# Interface edits in a minibinder against a CENP-V/GFA domain protein

The target is a CENP-V/GFA domain-containing protein from Pseudomonadota, possibly one domain of a longer chain. Its site combines two loop stretches with adjoining helices, one rich in basic residues.

Target sequence: MTTYPGSCHCGAIKIAYTTDKAPEAMRVGRCACSFCRRHGARTSGDPAGSVEFRAEPGSLSRYRFGLGITDYLLCAKCGTYVGAVMPDDNGQESGQLGIVNVNSLDIRDTFDPAPPLHVYDGEDEARRRARRRKFWMKTTVIA

Starting 69-residue binder: GREFGLTEEQYERLYRKLRDHIRRNPRANDAFLEEYFYIKLFEVLGAPTLSDEEFLRLFAEVLRRVRSE

The two are predicted to dock like this:
Amino acid sequence: MTTYPGSCHCGAIKIAYTTDKAPEAMRVGRCACSFCRRHGARTSGDPAGSVEFRAEPGSLSRYRFGLGITDYLLCAKCGTYVGAVMPDDNGQESGQLGIVNVNSLDIRDTFDPAPPLHVYDGEDEARRRARRRKFWMKTTVIA
Amino acid sequence: GREFGLTEEQYERLYRKLRDHIRRNPRANDAFLEEYFYIKLFEVLGAPTLSDEEFLRLFAEVLRRVRSE
């Protein structure tokens, strides 16, 4: 396991992405939705890995839209979109899954600047949860 | 049918979808293609009942076929 560090632009949110995959083998893609396109986001997850988001007090903003099952994590100070988390089926953080925006990792420049696109917009809640249980990762948010 | 519970037609649809996607995205790695293939498998079968091991074997088989052509 290797831990790949990162942060939002101002440093108030620290990121630790832990995976067995070398950077060239990581699943990195773009979501076609208008939120992700506005941010130019490149996201990664590894079901065998994990990510931790550690925020200074008052620095974490959570945004929801669409199906309302996902917290999009932004820095409240600098506006950086750092990742997303989905609470478990009962709304609890203890089983939450997430992904990281690799634009905020220290190794961001090693990734394809325009990775392939995924279109998720046709998923209902059940299909989205099923896919994320398979491809998203254990996530901890400390705020 | 196939050992994965697909009709021949369903299998050929998955093959063509993966082949065409690889052609349009030549830099996509296997980890990305795995998620793409899962999305298309769900489209073809509905809620798939394959185990993780069965899914990975099917993906590997279809990917090998695409790459041998």

All structures and binding outcomes here are computed predictions, not measurements. Each mutant is made from, and compared with, the best design so far, called the parent.

## The second helix and neighbouring loops

The predicted affinity of the binder's Asn25Ile/Glu35Trp/Tyr38Trp mutant comes out far behind the parent's. Originally, Asn25 touches target Pro116, Glu35 forms salt bridges with target Arg27 and Arg131 and a hydrogen bond with Tyr120, and Tyr38 lies against target Arg131, Lys134 and Phe135. The mutant cannot be placed reliably. Losing the carboxylate is a plausible cause, but no edit is isolated.

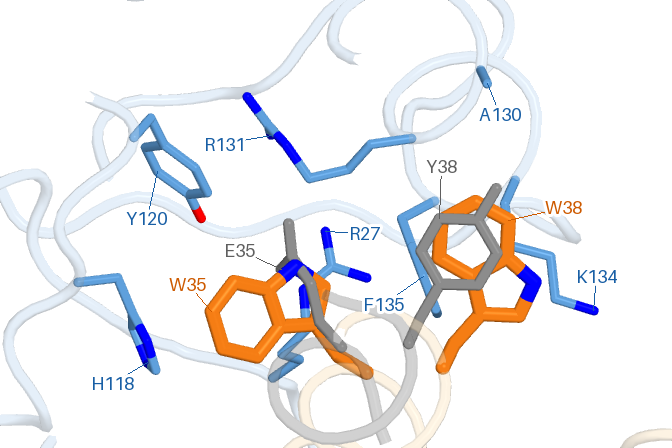
Glu35Trp/Tyr38Trp, with old side chains gray, new ones orange, and target residues including Arg27, Tyr120, Arg131 and Phe135 blue. Dashes in these pictures mark polar contacts in a single prediction; a bond that most other predictions lack is treated as absent in the text.

The outcome of Phe32Val for modelled engagement is an improvement. In the second helix, Phe32 contacts target Gly29, Pro116, Leu117 and His118, whereas valine meets Arg27 and Pro116. Binder His21 and Tyr36 now reach target His118, while Glu35 loses nonpolar contact with target His118 and Arg131. The smaller side chain may let its neighbours settle against the target loop. This mutant becomes the parent.

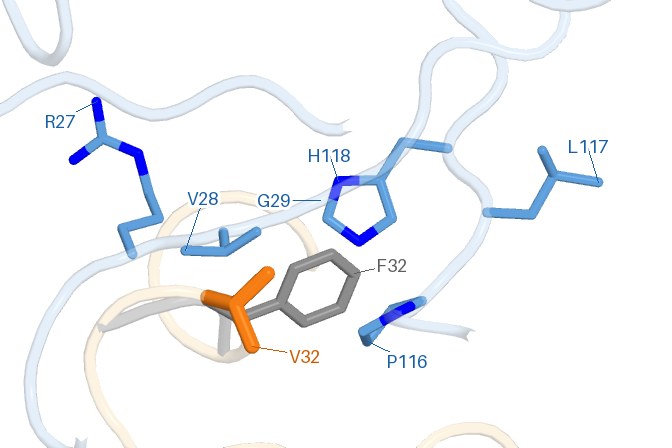
Phe32Val with target Arg27, Gly29, Pro116 and His118.

Under Tyr36Glu, predicted binding is essentially unaffected. Glutamate touches target His118 as tyrosine does, suggesting that the ring is dispensable, although binder His21 loses its hydrogen bond to that histidine. The parent stays.

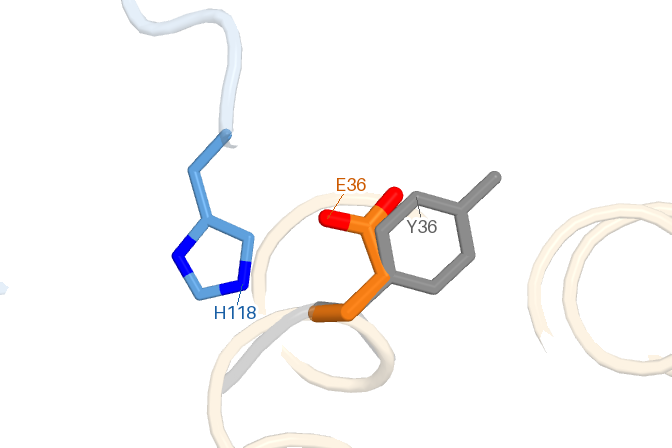
Tyr36Glu beside target His118.

Introduced into the binder, Glu43Arg severely compromises computed affinity and is dropped. Glu43, in the second helix, has no persistent target partner, so contacts do not explain why the mutant lacks a dependable binding mode. Reversing a charge may be unfavourable against so basic a site.

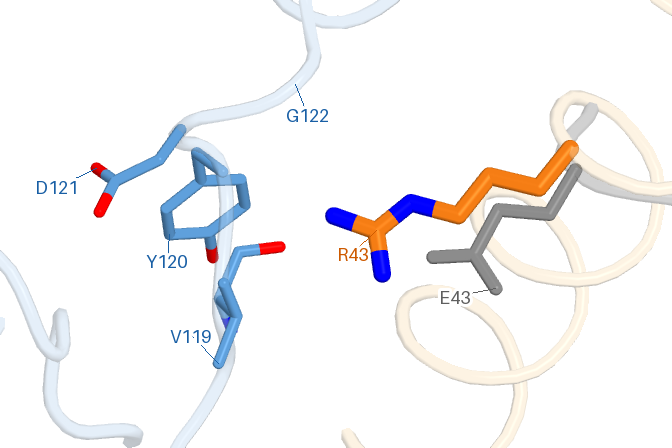
Glu43Arg overlaid on the parent's pose, with target Val119, Tyr120, Asp121 and Gly122.

Set against the parent, Ala31Gln/Tyr38Met/Ile39Thr falls far behind in predicted affinity. In the parent, Ala31 meets target Arg27, Tyr38 rests on the basic helix, and Ile39 contacts target His118 and Tyr120. The mutant's placement is uncertain. Crowding at position 31 or lost hydrophobic surface at 38 and 39 could be responsible.

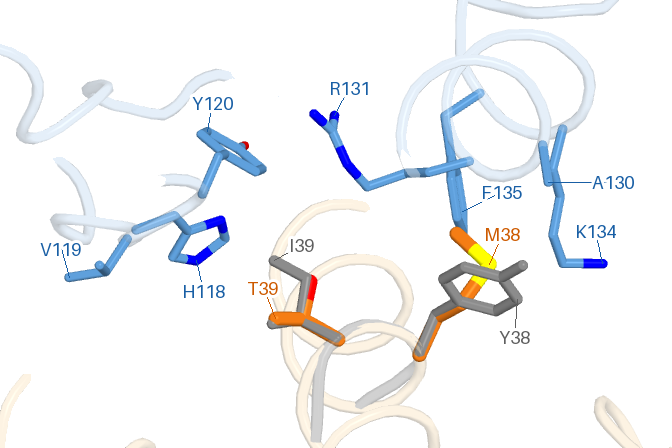
Tyr38Met/Ile39Thr overlaid on the parent's pose, with target His118, Tyr120, Arg131 and Phe135.

For Leu45Ala, the predicted outcome is no real change in engagement. Neither side chain holds a target contact from this second-helix position, which probably explains the tolerance. The edit is not kept.

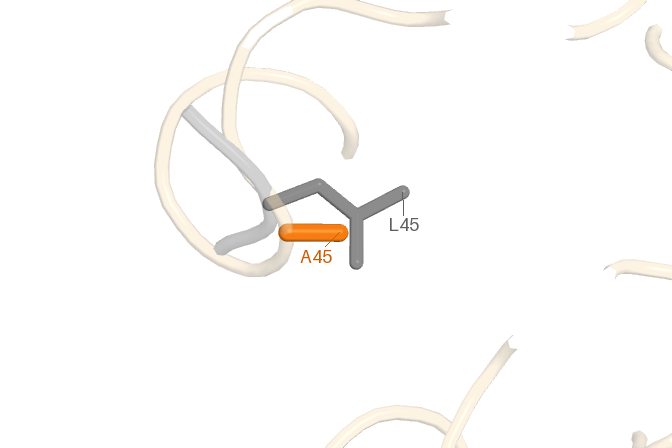
Leu45Ala, with no target residue near enough to draw.

Under Arg27Asn/Phe42Arg/Ala47Pro, modelled binding is far worse. In the parent, binder loop residue Arg27 pairs with target Asp112, Phe42 touches target Arg127, and Ala47 has no regular partner. No reliable complex emerges for the mutant. Removing a salt bridge and placing arginine near arginine could both hurt, as could a loop stiffened by proline.

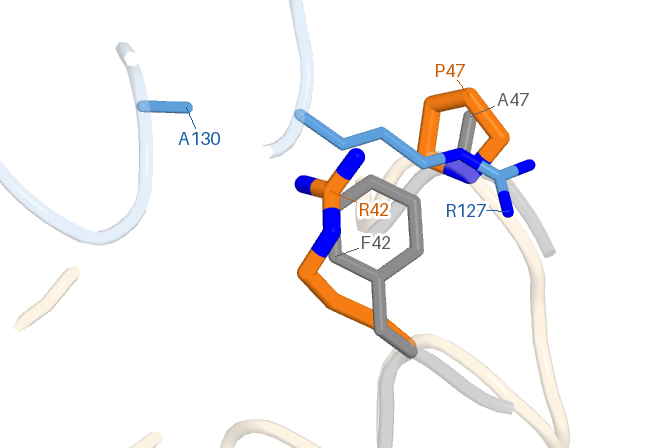
Phe42Arg/Ala47Pro overlaid on the parent's pose, with target Arg127 and Ala130.

Introducing Asn29Met/Glu35Leu/Tyr38Leu gives a greatly reduced predicted affinity. Binder loop residue Asn29 hydrogen-bonds to the target backbone at Glu24, Ala25 and Met26, Glu35 holds target Arg27, Tyr120 and Arg131, and Tyr38 covers the basic helix. Nonpolar side chains cannot reproduce the polar bonds, which may be why the mutant finds no convincing position.

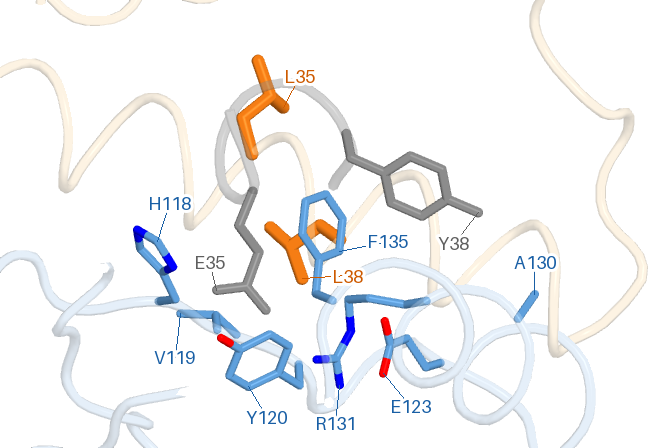
Glu35Leu/Tyr38Leu overlaid on the parent's pose, with target His118, Tyr120, Arg131 and Phe135.

## Around target Pro116 and His118

The computed affinity of His21Thr comes out about even with the parent's. His21, in the binder's first helix, hydrogen-bonds to target His118, while threonine makes no lasting contact. That bond appears to contribute little, and the parent is unchanged.

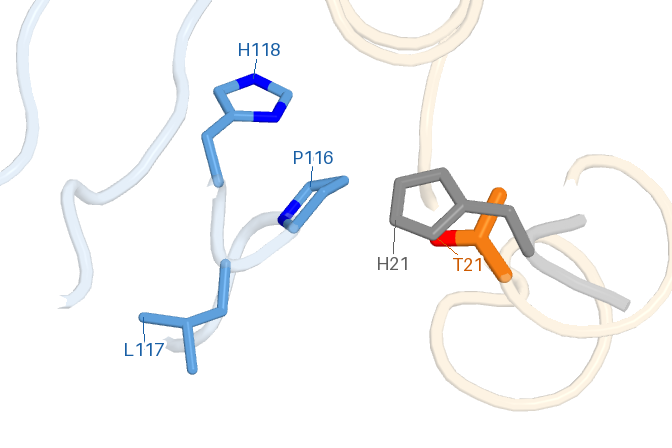
His21Thr with target Pro116, Leu117 and His118.

The outcome of His21Tyr is no appreciable change in predicted engagement. Tyrosine trades the bond to target His118 for contact with Pro116 and a hydrogen bond to the Leu117 backbone, while binder Tyr36 loses touch with target His118. Gains and losses may cancel, and the edit is not kept.

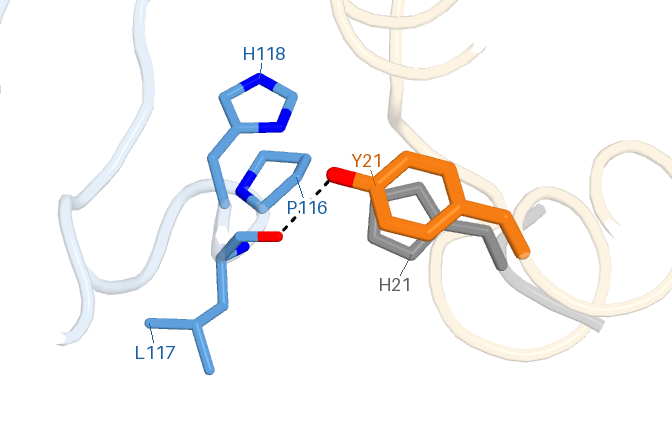
His21Tyr with target Pro116, Leu117 and His118.

Under Ala28Leu, binding is predicted to be far worse. This binder loop alanine only grazes target Pro116, and with leucine the complex is no longer well defined. The larger side chain may crowd the proline or distort the loop that carries binder Arg27 and Asn29.

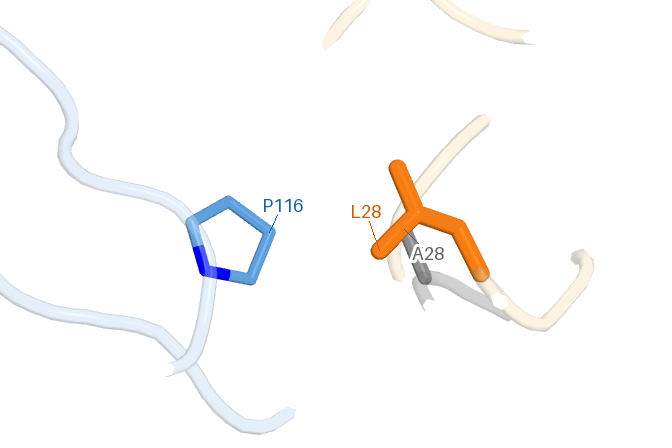
Ala28Leu beside target Pro116.

Introduced together, His21Phe/Tyr36Glu/Phe42Met give an improved predicted affinity. Phe21 rests against target Pro116 in place of the histidine's bond to His118. Glu36 now hydrogen-bonds to target His118, which tyrosine simply touched, and Met42 retains only a faint contact with target Arg127. An aromatic ring suits proline and a carboxylate suits histidine, so the edits may cooperate. Tyr36Glu alone is neutral, however, and no single edit can take the credit. This mutant becomes the parent.

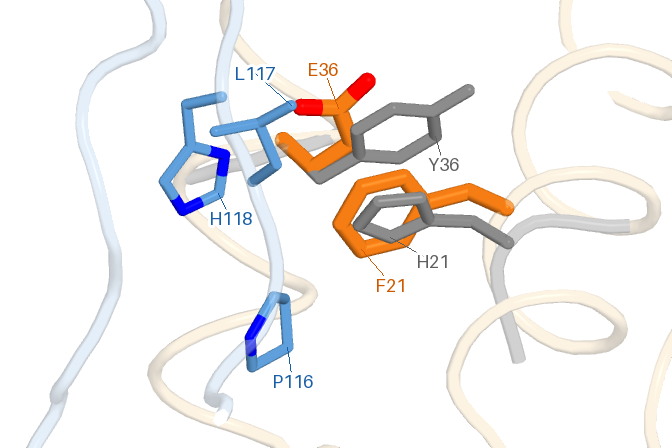
His21Phe/Tyr36Glu with target Pro116, Leu117 and His118.

## The rim and outlying positions

The modelled affinity of Gly1Ser/Lys17Leu/Glu43Arg comes out far behind that of the new parent. None of the original residues, at the N-terminus and in the first two helices, consistently meets the target, so contacts do not account for the mutant's uncertain placement. Glu43Arg is the likeliest cause, given its effect alone.

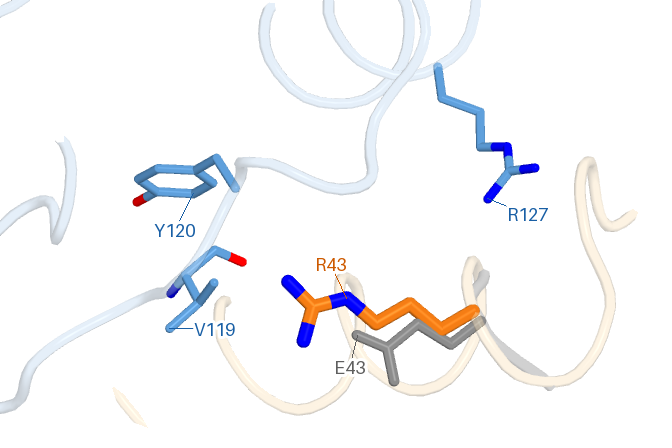
Glu43Arg overlaid on the parent's pose, with target Val119, Tyr120 and Arg127.

For Leu45Ala/Thr49Gly/Glu69Asp, the outcome is much the same computed engagement. These positions, in the second helix, the following loop and the C-terminus, lack stable target contacts before and after. The parent stays.

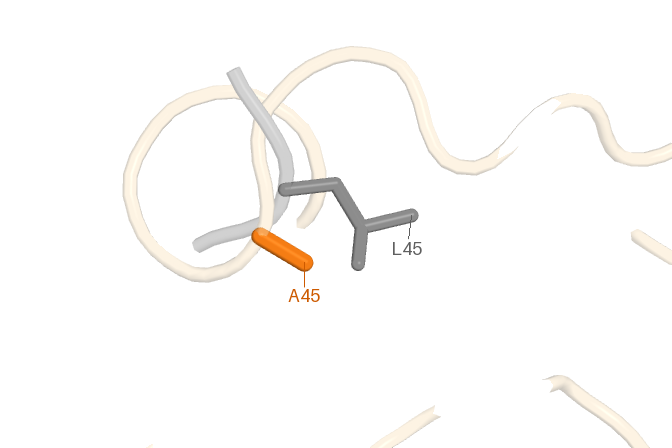
Leu45Ala, with no target residue within drawing range.

Under Arg24Ala, expected binding is about the same. Neither residue engages the target consistently from this first-helix position, so the charge seems unnecessary. The edit is not carried forward.

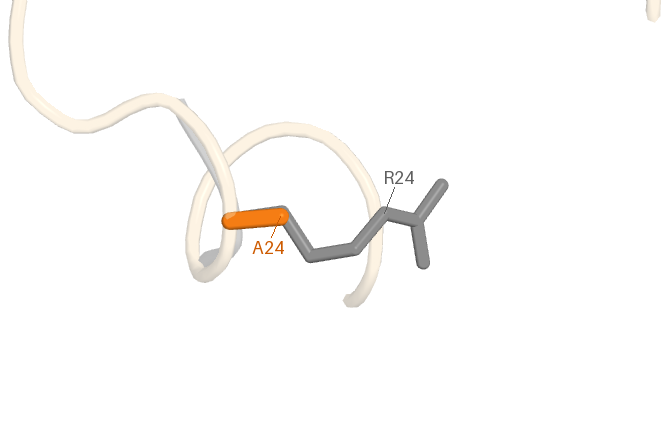
Arg24Ala, with no target residue close enough to show.

Introduced into the binder's third helix, Asp52Glu leaves predicted affinity roughly conserved. Aspartate forms a salt bridge with target Lys134, which the longer glutamate only brushes. The bridge therefore seems a minor contributor, and the parent is retained.

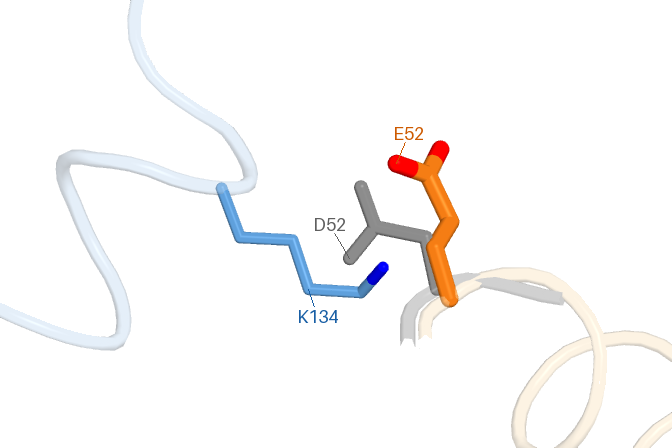
Asp52Glu beside target Lys134.

## The whole interface

The best design carries His21Phe/Phe32Val/Tyr36Glu/Phe42Met. Its predicted binding is far better than that of the starting binder, and its interface is modelled with confidence.

Final sequence: GREFGLTEEQYERLYRKLRDFIRRNPRANDAVLEEEFYIKLMEVLGAPTLSDEEFLRLFAEVLRRVRSE

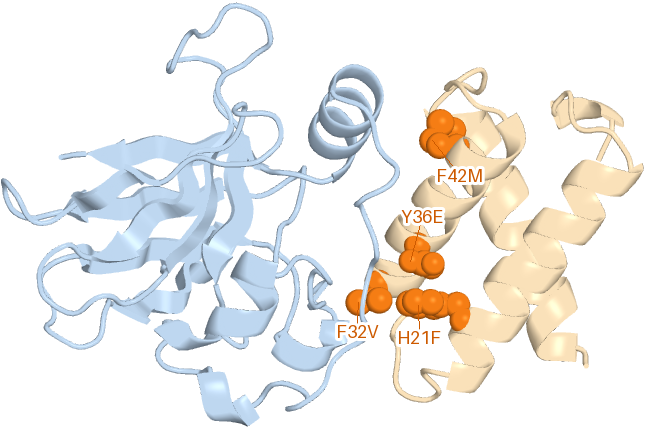
The final complex, with the target pale blue, the binder pale orange and side chains that differ from the start as orange spheres.

The predictions favor an interface built on the binder's second helix. Glu35 supplies a carboxylate to target Arg27, Arg131 and Tyr120, Tyr38 lays a ring against the basic helix, and Ile39 offers hydrophobic surface to target His118 and Tyr120. In the preceding binder loop, Arg27 pairs with target Asp112 and Asn29 bonds to the target backbone. These residues are edited only in groups, so their individual importance is inferred.

Near target Pro116 and His118, the predictions favor a compact valine at binder position 32 and, as a set with Met42, an aromatic residue at 21 and an acid at 36. Binder positions 24, 45, 49, 52 and 69 tolerate the edits tried. The changes to avoid are a bulky residue at 28, arginine at 43, and combinations that strip away the polar anchors or the ring at 38.